The starting design is a 67-residue minibinder that lays its first helix across the strands of Plasmodium mitochondrial ribosomal protein S6-2, with a loop and a second helix adding support.

Target sequence: MVLYESYIALNKHIKKDDVKNLMKNFNFIVNKHNGNIISINDLGWRKFAFCIKKPNVGTFHFGRFYCITFYSNGKSIKDLNEFFHSNTFILRFLNVKMKYRSNFLVAPFSYINE

Starting binder: QESEREARRRRLRRELIVDVFANTPNPKRARRKVRRILRMSFEELREELRRRLRAGGFDYDEEEEDQ

This is the structural model for those sequences.
């Protein structure tokens, strides 16, 4: 298991229920590969220095940014990429493999919940 | 518990990665910049943030953040 951070930018038209469903699907994929979401950080509305075109959706200069921190393996990253590419609310995404985050790999999950 | 210095380092790194994500359209170049950020020491992160604030026209006193 390796620690990852996923950065995503969401369409300004996304509704709260759609964000919840996106995060539920994210969590399902991570859990499917015996992983665990550690945190979801709302980074707020931010401007891109460039224009993002989404076919049949529109052109965007702003997005709602999130950083999702999670433990998983490379198989979940493949599934997440497929999910991200198919989701029209996601304007951009970037997965970051975090080296030297092994502390959770040696600790039981019960300590994380305390 | 995680020290305040380690928490500070994590926040600085995240802000730099967010800037890459928002400002670097080429995915290959963005990944390269992120890998560099992940290798930065705490002092390198502070200096990079200070440099960005100066470029934005703000004076930023890094000495206050060491506490």
């Amino acid at each position: 298991m390796v620690l990852y951070e996923s950065y995503i930018a969401l369409n300004k038209h996304i509704k709260k229920d759609d964000v919840k469903n996106l995060m539920k699907n994210f969590n399902f994929i991570v859990n499917k590969h015996n992983g665990n979401i550690i945190s979801i950080n709302d980074l707020g509305w931010r401007k891109f220095a460039f224009c993002i075109k989404k076919p049949n959706v529109g052109t965007f200069h702003f997005g709602r940014f999130y950083c999702i921190t999670f433990y998983s393996n490379g198989k979940s990253i493949k599934d997440l990429n497929e999910f991200f590419h198919s989701n029209t609310f996601i304007l951009r995404f970037l997965n970051v493999k975090m080296k030297y985050r092994s502390n959770f790999l040696v600790a039981p999950f019960s300590y994380i919940n305390e | 518990q995680e020290s305040e210095r380690e928490a500070r380092r994590r926040r600085l790194r995240r802000e730099l990665i967010v800037d890459v994500f928002a400002n670097t359209p080429n995915p290959k170049r963005a990944r390269r910049k992120v890998r560099r950020i992940l290798r930065m020491s705490f002092e390198e992160l502070r200096e990079e943030l200070r440099r960005r604030l100066r470029a934005g026209g703000f004076d930023y006193d890094e000495e206050e953040e060491d506490q």

All the structures and binding effects described here are computed; none has been measured.

On the binder's first helix, R14 forms a salt bridge with target E5, while I17 and V18 rest against target Y7. Binder F21 settles into a largely hydrophobic patch that includes target Y7, F65, F93 and L94. Backbone hydrogen bonds tie binder A22 to target A49, and the binder's loop to target R92. From the second helix, binder V34 and L38 reach target V96. Each variant is built on the running best, initially this design.

Is R10F with I17M and P25T a gain-of-affinity combination? No, predicted affinity falls sharply. Binder F10 only grazes target E5, and M17 meets target Y7 as isoleucine did. In the binder's loop, T25 keeps the backbone bond to target R92 but loses proline's contact with target F50. Losing that contact and proline's rigidity may hurt, though the three edits can't be separated.

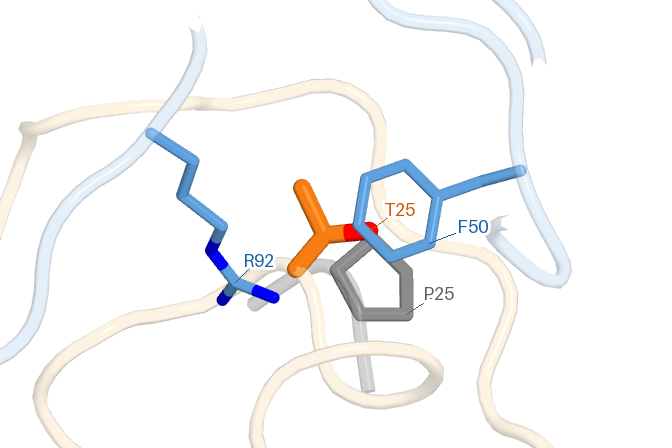
P25T beside target F50 and R92, with the old side chain in gray, the new one in orange and target residues in blue. These views use one predicted model apiece and draw its polar contacts as dashes; the text counts only contacts that most of the models share.

Suppose I'm thinking of ordering the R10E, F21M variant: does it bind better or worse than the running best? Better; predicted binding improves, and both edits carry forward. Binder M21 keeps most of phenylalanine's partners, giving up target I8 and A9. The pose shifts, adding a salt bridge from binder R13 to target E5 and packing between binder V18 and target L43. A flexible methionine may let the helix settle more comfortably. Binder E10 lands near the like-charged target E5, which hardly explains a gain.

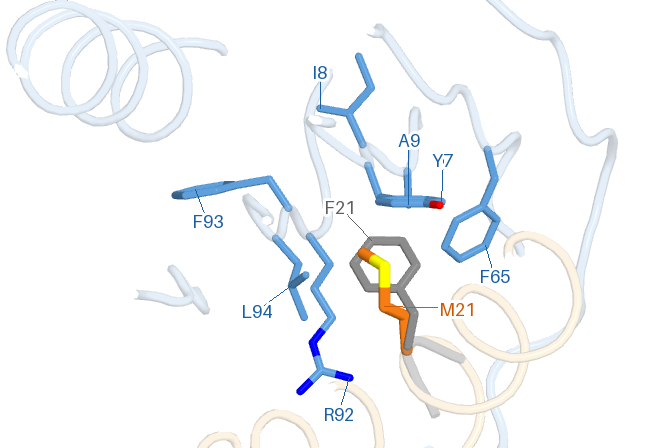
F21M among target Y7, I8, A9, F65, R92, F93 and L94.

Would a variant with E15Y, V18H and M21T outcompete the running best? No, it is predicted to lose badly. It has no reliable pose, so only the old contacts offer clues. Binder E15 had a salt bridge with target R46, and binder V18 and M21 both covered target Y7 and F65. More polar side chains probably suit that aromatic surface poorly.

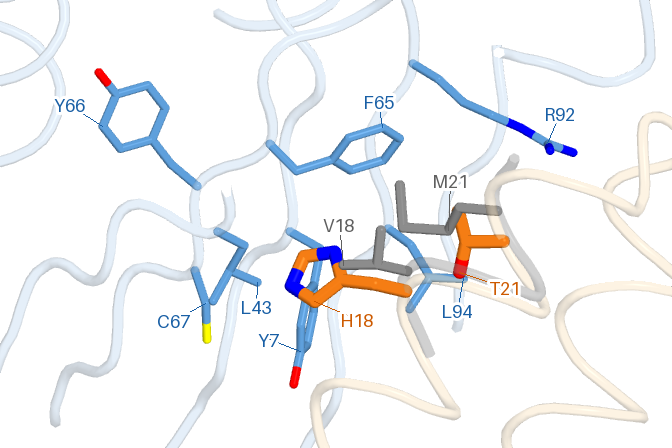
M21T and V18H laid onto the earlier design's pose, near target Y7, L43, F65 and L94.

What's the verdict on E15D, M21Y and R35Y: a help, a hindrance, or neither? A major hindrance to predicted binding. Binder D15 keeps the salt bridge with target R46, and Y35 gains contacts with target V96 and K97. In a shifted pose, binder Y21 hydrogen-bonds to the backbone of target F93 and L94 but leaves target Y7. The added contacts don't explain the drop; perhaps accommodating tyrosine's hydroxyl costs more than they return.

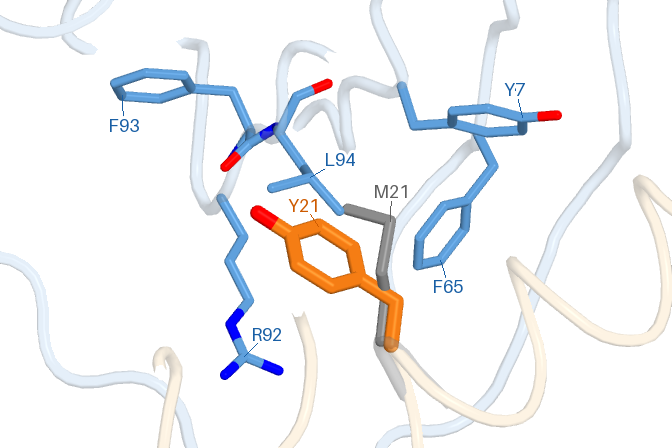
M21Y with target Y7, F65, R92, F93 and L94.

Do E10Q, E15D and M21Q compromise binding relative to the running best? Yes, the prediction is a severe loss, and the binder can't be placed with confidence. Glutamine is about as long as methionine but ends in a polar amide, so the hydrophobic patch around target F65 may need more than a side chain of suitable size. The other two edits could also contribute.

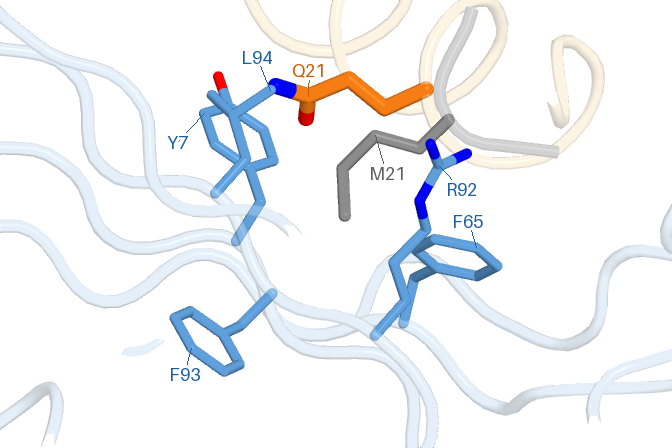
M21Q overlaid on the earlier design's pose, beside target Y7, F65 and L94.

Can we tell whether E15H, P25A and V34K improve or worsen binding? They are predicted to worsen it. Binder H15 trades the salt bridge with target R46 for a hydrogen bond and contact with target L43, while binder A25 keeps proline's contacts. Binder K34 adds contacts with target N95 and V96, and the pose shifts. Possible costs are a looser loop and a charge beside the target's hydrophobic L94 and V96.

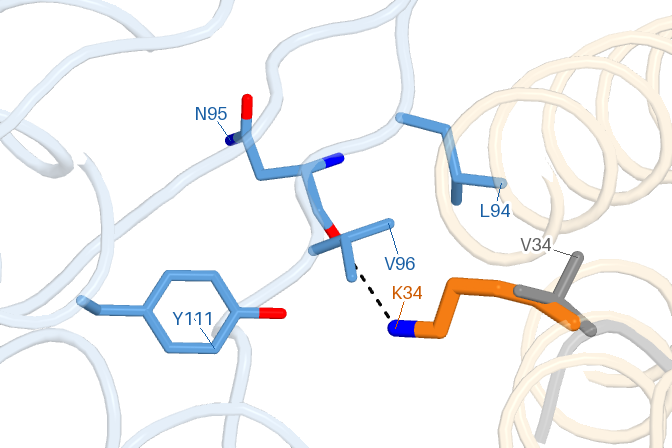
V34K next to target L94, N95, V96 and Y111.

Does pairing E10I with E15M raise affinity? No, computed affinity is essentially unchanged. The binder sheds both a likely repulsion from target E5 and a salt bridge with target R46, and neither new side chain finds a lasting partner in the shifted pose. The effects may cancel, or both may be small.

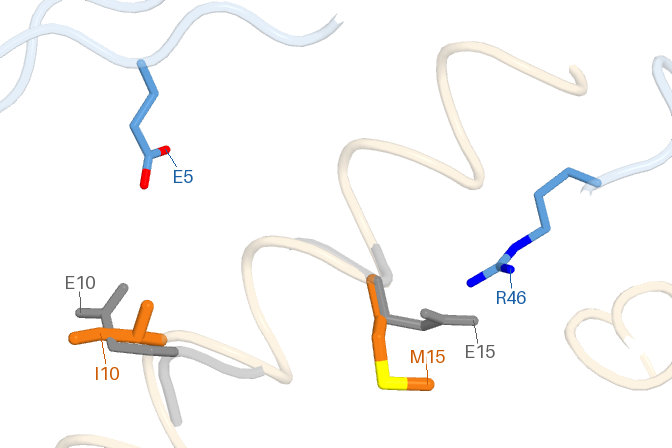
E10I and E15M with target E5 and R46.

If I order the V18M, A22I variant, should I expect better or worse binding? Neither; the prediction is about the same. Binder M18 loses target Y7, while I22 exchanges target R46 for F65 and retains the backbone bond to target A49. This stretch seems to accept larger hydrophobic side chains without rewarding them.

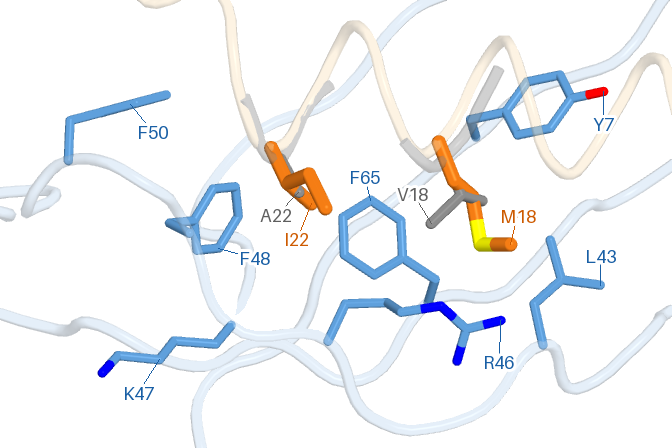
A22I and V18M near target Y7, L43, R46, F48 and F65.

Would the V20D, A22P, R35Q variant beat the running best to the target? No, it is expected to lose by a wide margin, and no dependable pose emerges. Binder V20 and R35 had little contact to lose, but A22 bonded to the backbone of target A49. Proline lacks a backbone NH and tends to disrupt helices, making it a reasonable suspect, although the new charge at binder position 20 could matter too.

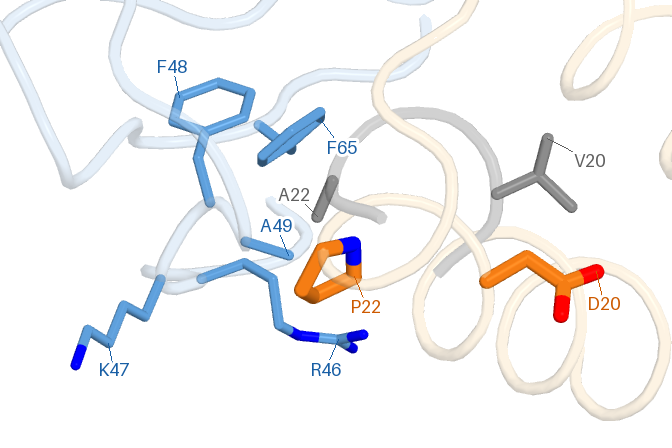
A22P and V20D placed on the earlier design's pose, by target R46, F48, A49 and F65.

Are P27K and A30Q a help, a hindrance, or neither? Neither, really, for predicted binding. Binder K27 only brushes target R92, as proline did, while Q30 gains a hydrogen bond to it. Such a bond may do little more than replace one with water.

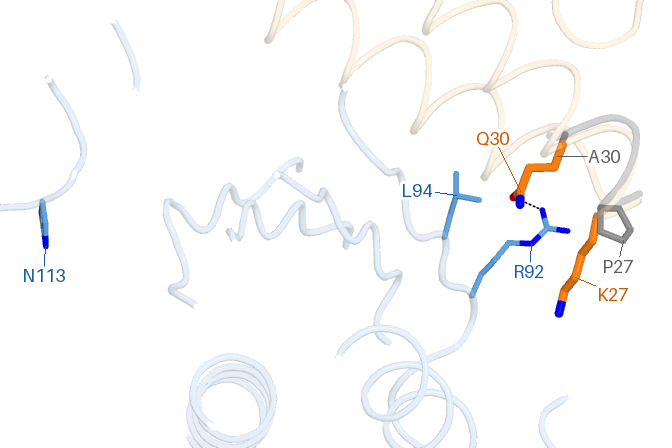
P27K and A30Q alongside target R92, L94 and N113.

Does N23T with P25I compromise binding? No, it is predicted to match the running best. Despite a shift in pose, binder T23 still touches target A49, and I25 preserves both the packing against target F50 and the backbone bond to target R92. Proline itself therefore seems dispensable here.

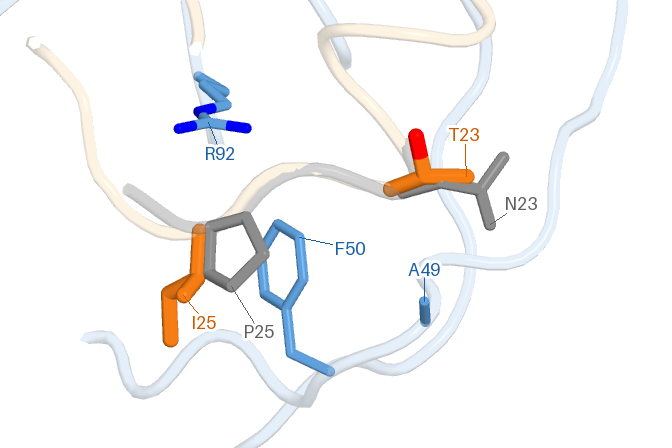
P25I and N23T beside target A49, F50 and R92.

Do V18A, N23S and A30M improve or worsen binding? They improve modelled binding, and this variant becomes the running best. Binder A18 keeps target R46 and F65 but lets go of Y7 and L43, and binder S23 only skims target A49 and F50. Binder M30 now lies against target R92, which alanine scarcely reached, and binder R14 picks up target N41. Packing along the target arginine is a plausible benefit, but no variant isolates it.

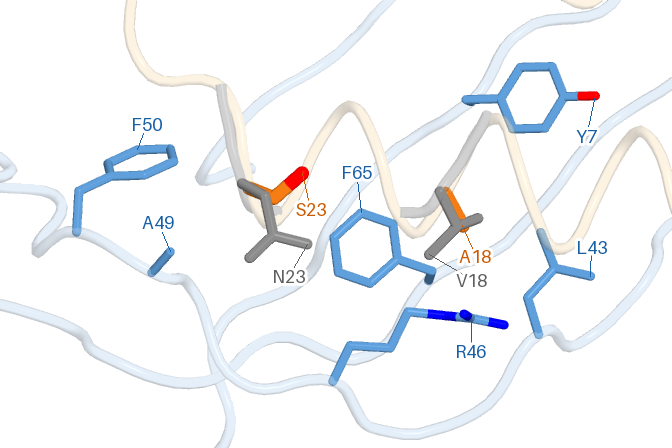
V18A and N23S among target Y7, L43, R46, A49, F50 and F65.

Is I17V with M21R a gain-of-affinity pair? No, it greatly reduces predicted affinity and leaves the pose uncertain. Valine shortens a side chain that rested on target Y7. Arginine replaces the binder's well-packed methionine with a positive charge, in a hydrophobic patch beside target R92, which is probably the larger problem.

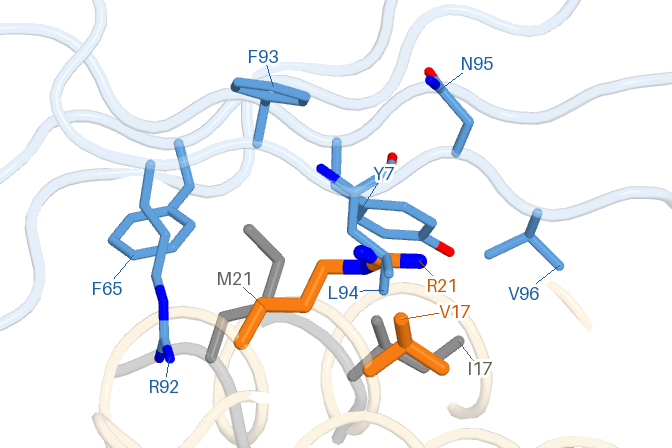
M21R and I17V superimposed on the earlier design's pose, with target Y7, F65, R92 and L94.

What if I order E10M, I17T and V34I together: better binding or worse? Neither, according to the prediction. Binder E10, which by now forms a salt bridge with target R101, gives way to a methionine with only glancing contacts. Binder T17 still meets target Y7, and I34 adds target I112. Small gains and losses may balance.

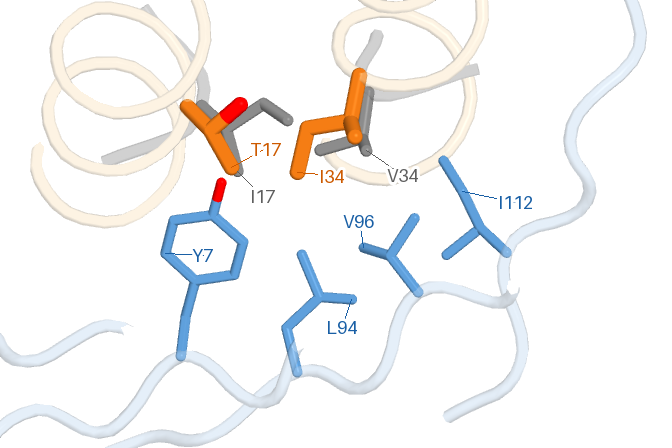
V34I and I17T near target Y7, L94, V96 and I112.

Would a variant carrying R9A, E15M and R39K outcompete the running best? Plausibly not; they are predicted to be evenly matched. Binder positions 9 and 39 have no stable target contact before or after. Binder M15 swaps the salt bridge with target R46 for packing against target L43, apparently an even trade.

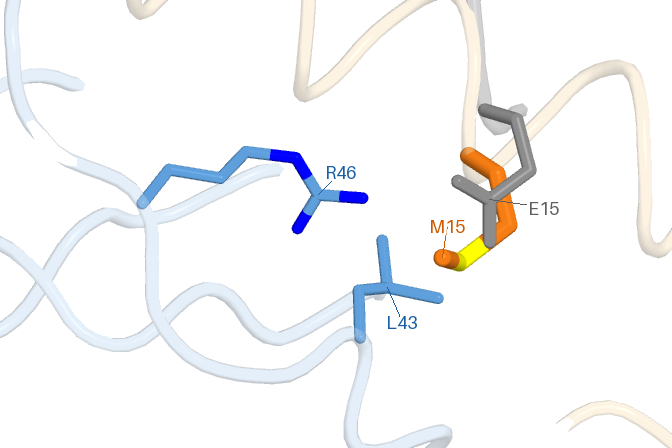
E15M beside target L43 and R46.

What's the verdict on E6R, R13F and E15Q? A hindrance to computed binding. Binder R6 loses glutamate's contact with target N103, and Q15 holds target R46 by a hydrogen bond in place of a salt bridge. Binder F13 finds target F104 but gives up arginine's salt bridge with target E5 and hydrogen bond to target Y7. Those polar losses probably outweigh the new aromatic contact.

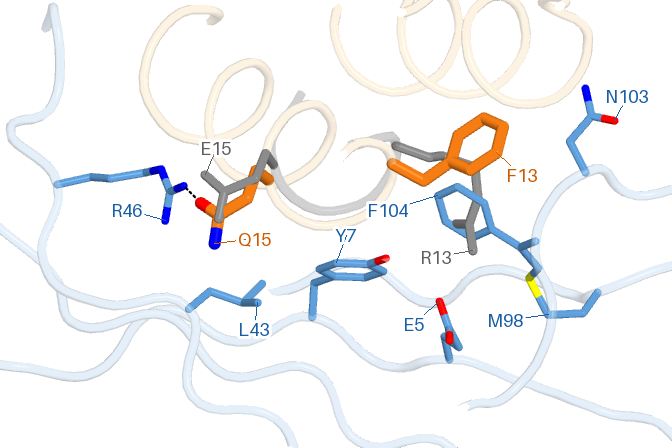
R13F and E15Q with target E5, Y7, R46 and F104.

Do E6A, E15M and T24K compromise binding relative to the running best? No, they are a predicted improvement, and all three are kept. Binder A6 drops the contact with target N103, and K24 retains the backbone bond to target R92. Binder M15 loses its predecessor's salt bridge but nestles against target L43 and R46, with a backbone hydrogen bond to the latter. Binder A18 and A22 also gain packing on those two residues, respectively. This closer fit may help, but E15M appeared in two neutral variants, so it can't take the credit alone.

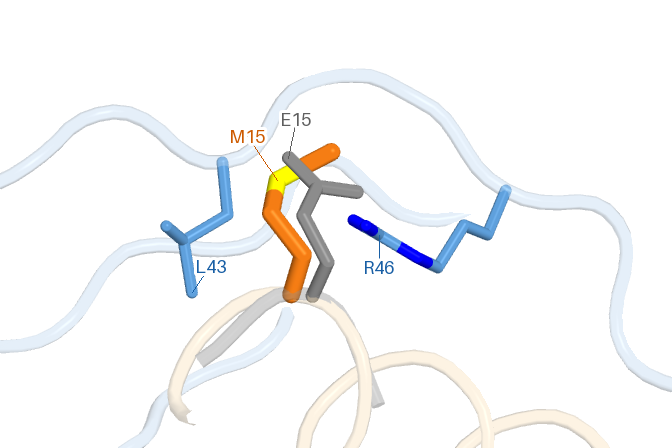
E15M and its target neighbors L43 and R46.

That variant is the overall best, predicted to bind far better than the start, with a confidently modelled interface. It carries E6A, R10E, E15M, V18A, F21M, N23S, T24K and A30M.

Final binder: QESERAARRERLRRMLIADVMASKPNPKRMRRKVRRILRMSFEELREELRRRLRAGGFDYDEEEEDQ

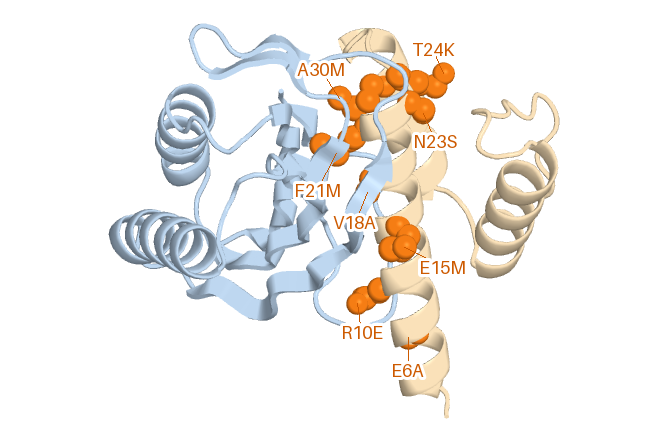
The final complex, with the target in pale blue, the binder in pale orange and side chains that differ from the start as orange spheres.

For this target, the predictions favor a hydrophobic side chain at binder position 21, facing target Y7, F65, F93 and L94, with methionine in the best designs. Nearby, they favor binder arginines at 13 and 14 to pair with target E5. In the final model, binder M15, A18 and A22 pack around target R46 while binder D19 supplies a salt bridge.

The favored designs also preserve backbone bonds from binder 22 to target A49 and from binder 24 and 25 to target R92, with proline or isoleucine at 25 covering target F50. Hydrophobic side chains at binder 30, 34 and 38 extend the interface over target R92, L94, V96 and M98.

The predictions argue most consistently against polar or charged groups at binder 21, including tyrosine's hydroxyl. They also suggest avoiding histidine at binder 18, proline at 22, threonine at 25, lysine at 34 and the loss of R13, though each of these was seen only alongside other edits.